# Fitting a helical minibinder to a sulfur carrier protein

A binder for this site must cover exposed greasy side chains while accommodating the charges and backbone groups around them. The target is the molybdopterin synthase sulfur carrier subunit from Dehalococcoidia bacterium SM23_28_2. Every structure and binding verdict here comes from calculation rather than experiment.

Target sequence: MVKIKVKFFAALHDATGRRELNLQAQEGLTAGELYRDLCARFPRLADYGGGLMHSVNAEYVSPDHPLRDGDEVAFIPPVSGGTHAH

Starting binder: PSREEIERAIREALAAGSGSAFERLVRLRIRLRLTPEELEAFVRIGERILVEEYDQDPEYARHYMRVVARRAERLQ

Predicted structure:
């Protein structure tokens, strides 16, 4: 088991009601698999699956990136909102 | 590049209507060949624009620009 901190930004913060979540995960779980598991816990996250970037310890990673103990994982929606949209 | 030139370039990268703003910012960071001081300005200006012009949460803006800077560093 590995200890993971998840950071929720923007619409994902709104969808979960949280800025962060500490959890334990099976060793070898990937960033993409973690997101899928979070959708089971927070069903509204399923609305935001497309276009998300994944980061581990503030570094861009693929969804296939395996997680390690102490990792900080973030799911980063595209820039949007305000007077500009992308 | 001056702070004004950095600011204008960031606005253009964020405002472009095609492709990924993230990828454009990463490529911009590489192209500008910034000194450490200029990189600090690049990151702070990007954060400010994301918050003030794109109505993004400050924590999101800070994280987003950190990921941009680190990705560009990895690619050099």
């Amino acid at each position: 088991m590995v200890k993971i901190k998840v950071k929720f930004f923007a619409a994902l913060h709104d969808a979960t009601g949280r800025r962060e979540l500490n959890l334990q995960a099976q060793e070898g779980l990937t960033a993409g698999e973690l997101y899928r598991d979070l959708c089971a816990r927070f069903p509204r996250l399923a609305d935001y699956g497309g276009g998300l970037m994944h980061s581990v310890n503030a570094e861009y990673v693929s969804p296939d990136h395996p997680l390690r103990d102490g990792d900080e994982v973030a799911f980063i929606p595209p820039v949007s909102g305000g007077t500009h949209a992308h | 590049p001056s702070r004004e030139e950095i600011e204008r370039a960031i606005r253009e990268a964020l405002a472009a209507g095609s492709g990924s703003a993230f990828e454009r910012l990463v490529r911009l960071r590489i192209r500008l060949r910034l000194t450490p001081e200029e990189l600090e300005a690049f990151v702070r200006i990007g954060e400010r624009i994301l918050v003030e012009e794109y109505d993004q949460d400050p924590e999101y803006a800070r994280h987003y620009m950190r990921v941009v800077a680190r990705r560009a560093e990895r690619l050099q």

The 76-residue binder meets the target mainly through helix 4, which runs past target F9, I76, A58 and Y60. Helices 2 and 3 add contacts with target M53, Y60 and V79. Each mutant is built on and compared with the baseline, the best design so far.

## A15E+Y54K

Binder A15 has no steady target contact, while Y54 in helix 3 rests on target V79. The pair is computed to be unfavorable. Neither new residue engages the target, and the pose shifts: binder F22 and L50 lose their contacts as E38 and F42 reach target Y60. Losing the ring against V79 may be responsible.

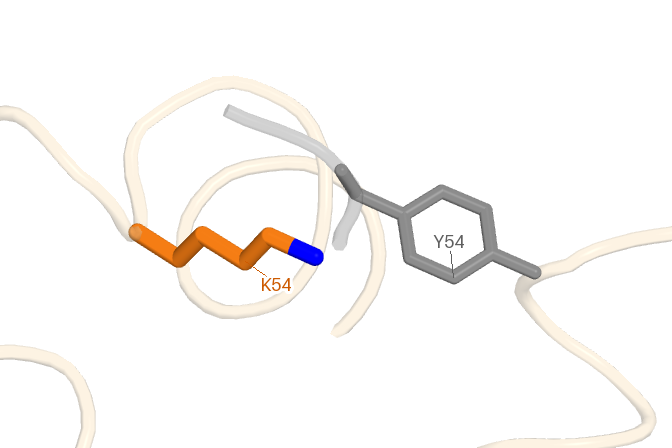
Y54K, with the old binder laid onto the new pose and no target residue near enough to draw; close-ups show old side chains gray, new ones orange and target residues blue. Dashes in these pictures mark polar contacts in a single prediction; only those that persist from model to model count as bonds in the text.

## F22Y+Y54D+D57N+E59R

Binder F22 lies against target M53 and Y60, Y54 covers V79, and D57 grazes R19. Binder E59 touches target F9 and forms salt bridges with K7 and R19. The mutant is predicted to impair binding severely, with no reliable pose. Arginine facing positive charges and aspartate beside a valine are both plausible causes.

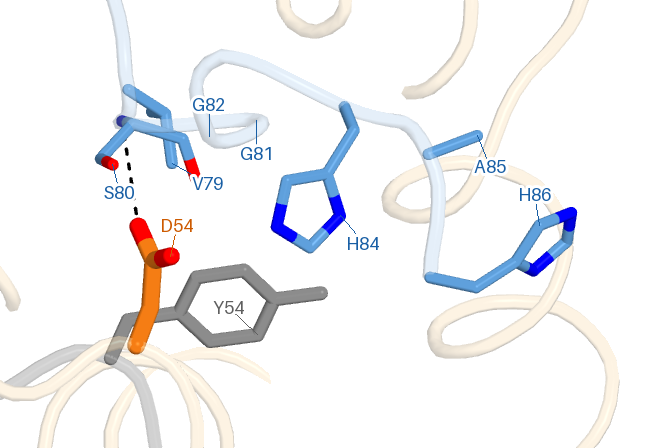
Y54D beside the target's tail, including V79, G81 and G82.

## L14N+Y54W+V67D+R71Q

Binder L14 brushes target V79 and Y54 packs against it, while V67 meets target A58 and Y60, and R71 leans on that same tyrosine. Together the substitutions are computed to be strongly unfavorable. No convincing complex emerges, perhaps because aspartate at 67 is costly to strip of water.

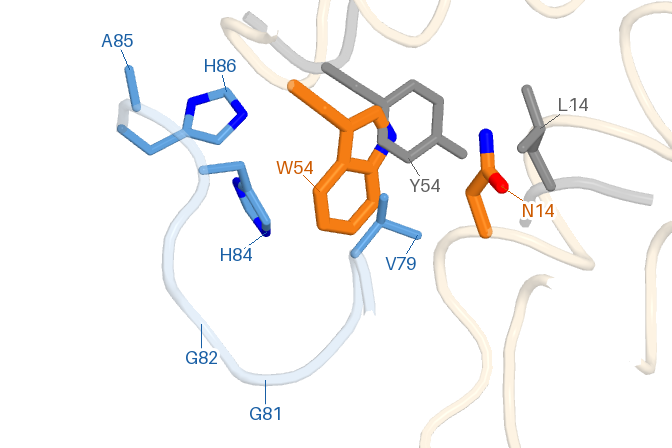
Y54W and L14N near target V79, G81 and G82.

## Y54T+V67D

Here the substitutions replace binder Y54, on target V79, and V67, on target A58 and Y60. A large loss of binding is predicted, and the pose is uncertain. V67D again looks suspect, although both mutants carrying it also replace Y54.

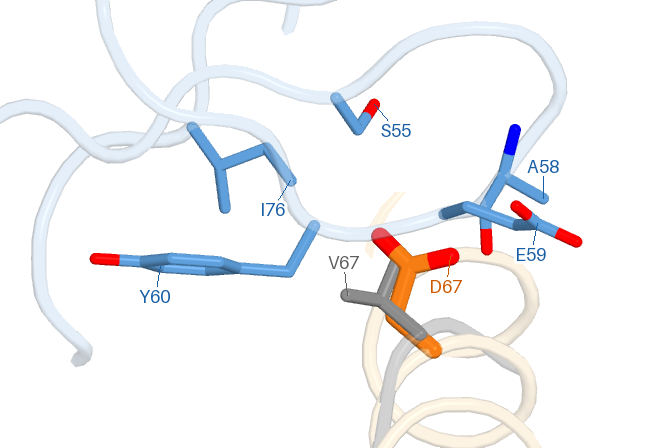
V67D, laid onto the earlier pose, among target S55, A58, Y60 and I76.

## L14M+E59R+R71P+R74E

Binder L14 skims target V79, E59 pairs with K7 and R19, R71 touches target Y60, and R74 pairs with target E59. This set is computed to be highly unfavorable and yields no dependable pose. The charge reversals could turn attraction into repulsion, and proline probably disrupts helix 4.

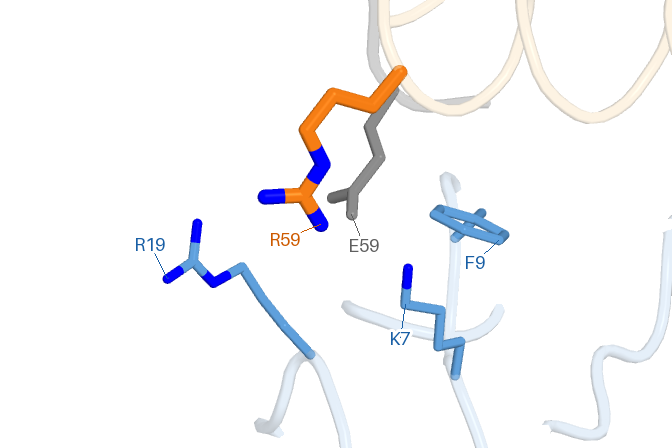
E59R near target K7, F9 and R19.

## D55G+R70N

Binder D55 is a loop residue without a steady partner. Binder R70 hydrogen-bonds to the target's N57 backbone and lies against A58 and E59. The pair is predicted to improve binding and becomes the baseline.

N70 bonds to the backbone of target A58 instead and still touches E59. A short amide may fit this loop with less loss of freedom than arginine, while glycine may ease the binder's own turn. Their contributions cannot be separated.

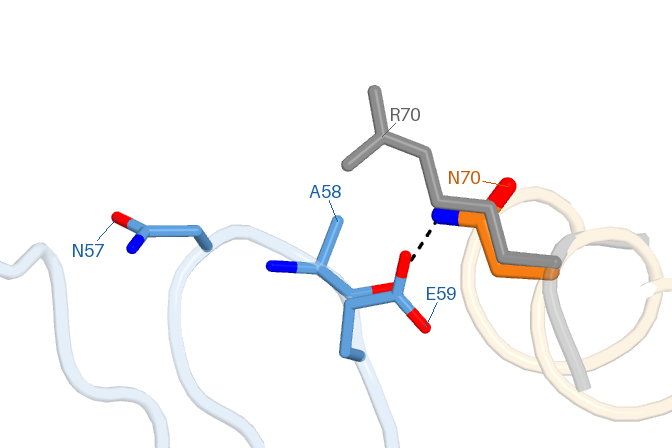
R70N beside target N57, A58 and E59.

## E59D+R71Y

Binder E59 contacts target K7, R19 and F9, and R71 rests on target Y60. Computed to be very unfavorable, this mutant has no trustworthy pose. Aspartate keeps the charge with less reach, and tyrosine may crowd the target's ring, but neither is isolated.

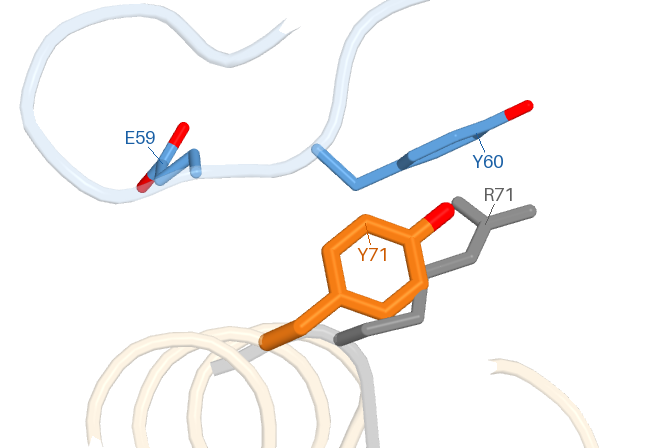
R71Y next to target E59 and Y60.

## V43K+Y60Q+Y64F+R71E

Binder V43 has no lasting target contact. Binder Y60 packs against target F9, A10, I76 and P77 and bonds to the P77 backbone. Binder Y64 covers target M53, I76 and V79, while R71 touches target Y60. The combination is computed to be favorable and is carried forward as the baseline.

Binder Q60 keeps F9 and I76, F64 keeps V79, E71 stays on target Y60, and K43 remains uninvolved. Binder A21, D57 and V67 newly reach target V79, A10 and M53, respectively, while N70 and R74 lose target E59. Smaller side chains at 60 and 64 may let the helices settle better, though no single substitution can take the credit.

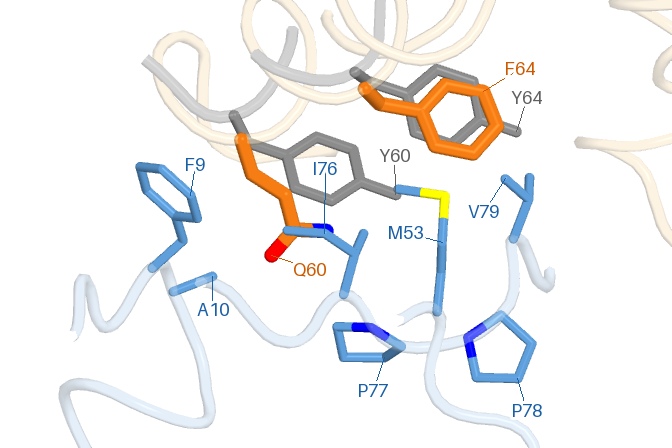
Y60Q and Y64F near target F9, M53, I76, P77 and V79.

## F64K+V67M

Binder F64 sits on target V79, and V67 nestles among target M53, A58, E59 and Y60. The prediction is that these substitutions impair binding. M67 extends to target S55 and I76, but K64 leaves V79 for H86, as does binder Y54. Trading a nonpolar patch for a probably mobile chain end seems a poor exchange.

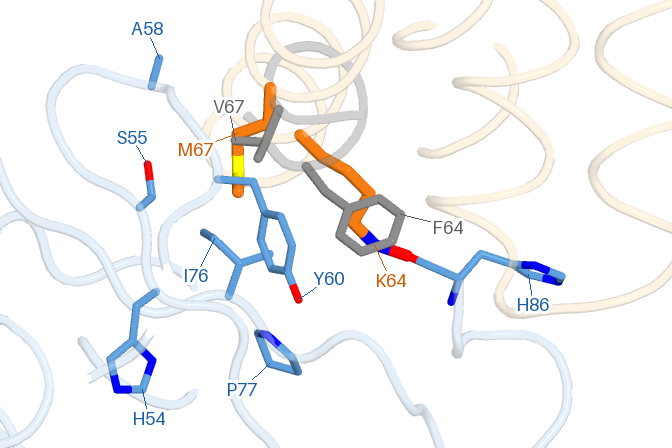
V67M and F64K with target S55, A58, Y60, I76 and H86.

## E37A+E59D

Binder E37 has no steady target partner, and E59 now only packs against target F9. Predicted binding is essentially unchanged, so the baseline stays. D59 preserves the F9 contact, suggesting that either acid serves in this background.

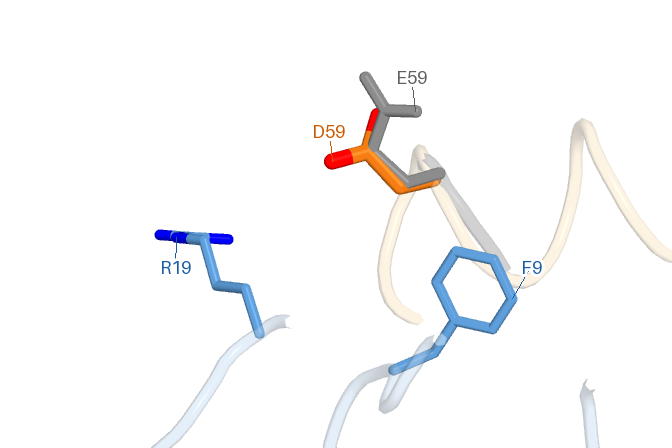
E59D near target F9 and R19.

## Q60E+H63E+F64V+N70H

Binder Q60 touches target F9 and I76, F64 touches V79, and N70 bonds to the A58 backbone. Binder H63 fits among target F9, A58, A74 and I76 and hydrogen-bonds to S55. The mutant is computed to be sharply unfavorable, without a credible pose. Placing acids against this largely nonpolar surface is a likely contributor.

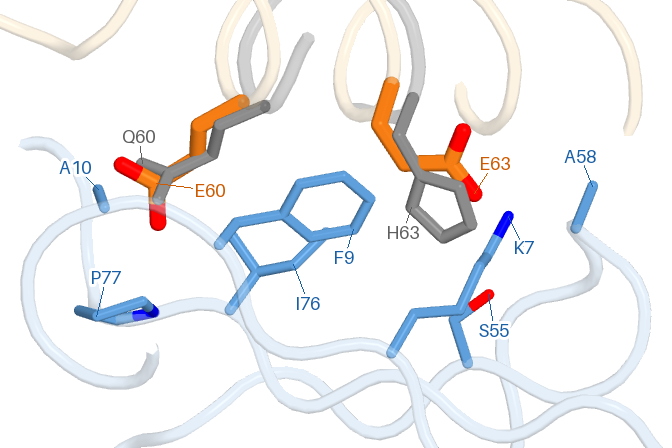
H63E and Q60E near target F9, S55, A58 and I76.

## E59D+N70M

Binder E59 rests on target F9, and N70 bonds to the target's A58 backbone. These substitutions are predicted to impair binding greatly, leaving the pose unresolved. Since this baseline tolerated E59D alongside E37A, suspicion falls on methionine, whose side chain cannot replace the amide's hydrogen bond.

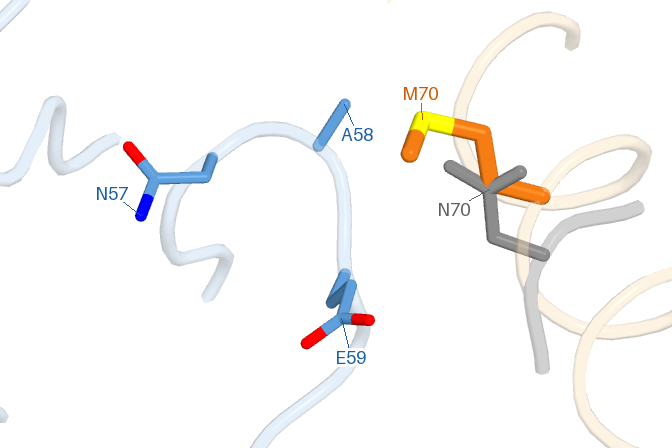
N70M beside target N57, A58 and E59.

## N70Y+E71M

Binder N70 holds the backbone of target A58, while E71 lies on target Y60. The computed effect is heavily unfavorable, and no clear pose forms. Tyrosine can hydrogen-bond, but its hydroxyl probably sits too far out to stand in for asparagine. E71M may also contribute.

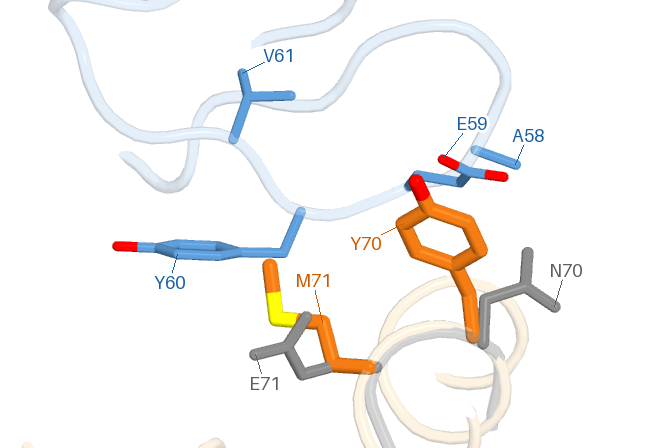
N70Y and E71M, laid onto the earlier pose, beside target A58, E59 and Y60.

## Y54F+Q60K+F64Y+E71D

Binder Y54 covers target V79, G81 and G82, Q60 meets F9 and I76, F64 meets V79, and E71 meets Y60. Binding is predicted to be badly impaired. In a shifted pose, K60 gains a bond to the target's P77 backbone and Y64 reaches M53. However, binder F54 and A21 lose V79, and D71 hardly reaches target Y60. Those losses apparently outweigh the gains.

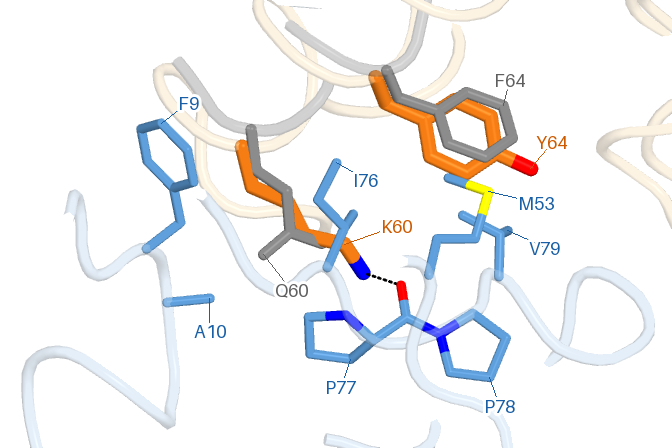
Q60K and F64Y near target F9, M53, I76, P77 and V79.

## F22N+E53K+Q56M+E71D

Binder F22 packs against target M53 and Y60, and E71 also contacts that tyrosine. Binder E53 grazes target G82, T83 and H84, and Q56 grazes V79. The set is computed to be deeply unfavorable, with no reliable arrangement. A small polar residue at 22 likely leaves the M53 and Y60 patch poorly covered, though the other substitutions could matter.

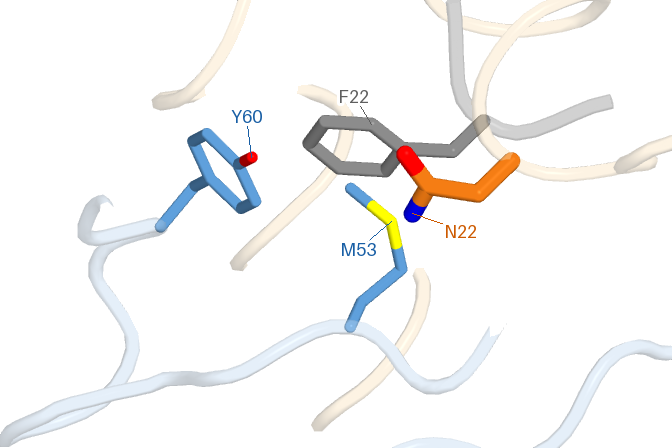
F22N facing target M53 and Y60.

## D57F+R66Q

Binder D57 touches target A10, and R66 only brushes A58. The pair is predicted to impair binding considerably. Both replacements keep those contacts, while binder Q60 loses target I76 and V67 loses target E59. These modest changes do not explain so large a drop.

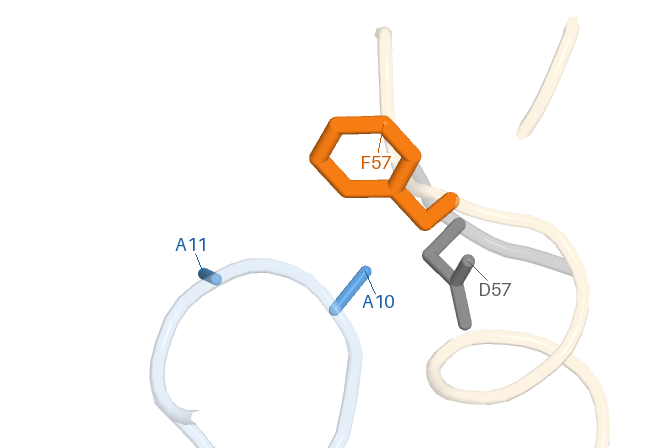
D57F beside target A10 and A11.

## L14F+F22L

Binder L14 just reaches target V79, and F22 covers target M53 and Y60. This mutant is computed to be unfavorable. F14 now packs against V79 and L22 keeps both partners, but binder V67 loses target E59. Leucine may cover the patch less well than a ring, or F14 may crowd its neighbors.

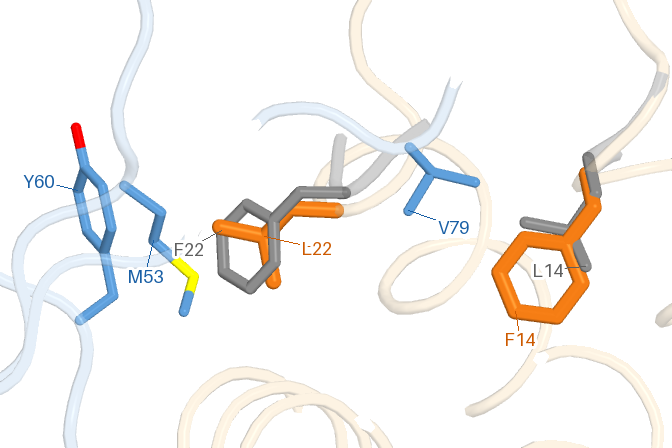
F22L and L14F with target M53, Y60 and V79.

## L14F+Q60G

Binder L14 sits at the edge of target V79, while Q60 rests on F9 and I76. The substitutions are predicted to impair binding severely. G60 scarcely touches target F9, and binder V67 loses M53. That comes despite gains, including binder F14 on target V79, F64 on I76 and a salt bridge from E59 to K7. With L14F shared by the previous mutant, the steeper fall points to glycine, which removes packing and tends to destabilize helices.

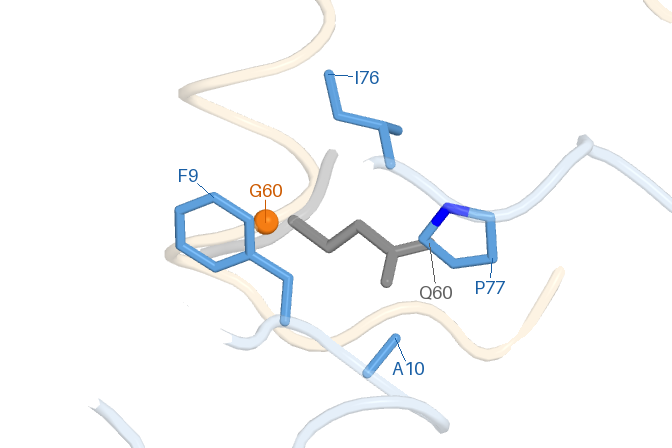
Q60G near target F9, A10, I76 and P77.

## E53Y+N70Y

Binder E53 lightly touches target G82, T83 and H84, and N70 bonds to the A58 backbone. The result is computed to be strongly unfavorable, with no settled pose. Every mutant replacing N70 fares similarly, which suggests a need for its compact amide, although each carries other substitutions.

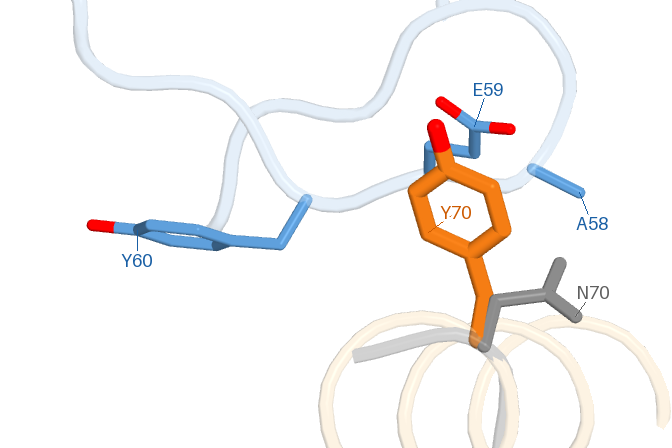
N70Y, laid onto the earlier pose, beside target A58, E59 and Y60.

## What this target wants from a binder

The best design carries V43K+D55G+Y60Q+Y64F+R70N+R71E. It is predicted to bind far better than the start, with a confidently modelled interface.

Final binder: PSREEIERAIREALAAGSGSAFERLVRLRIRLRLTPEELEAFKRIGERILVEEYGQDPEQARHFMRVVANEAERLQ

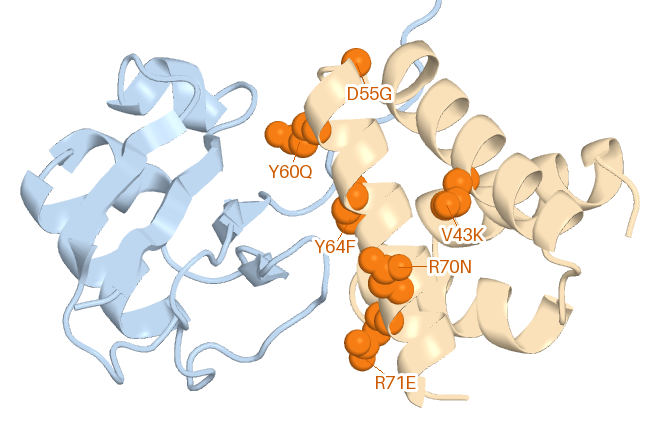
The final complex, with the target pale blue, the binder pale orange and side chains that differ from the start as orange spheres.

The predictions favor a nonpolar core: binder F22 and V67 against target M53 and Y60, and binder Y54 and F64 around target V79, supported by A21 and L50. They also favor neutral polar side chains along helix 4. Binder Q60 lies on target F9 and I76, H63 packs beside it while bonding to S55, and N70 reaches the A58 backbone. At the rim, binder 59 accepts either acid, and glutamate at 71 suits target Y60. Because substitutions came in groups, these preferences remain inferences.

The predictions argue against charges at binder 54, 63, 64 and 67, arginine at 59, glycine or proline in helix 4, and replacing the ring at 22 or the amide at 70. New contacts alone are a poor guide, since several mutants gain them while predicted binding falls.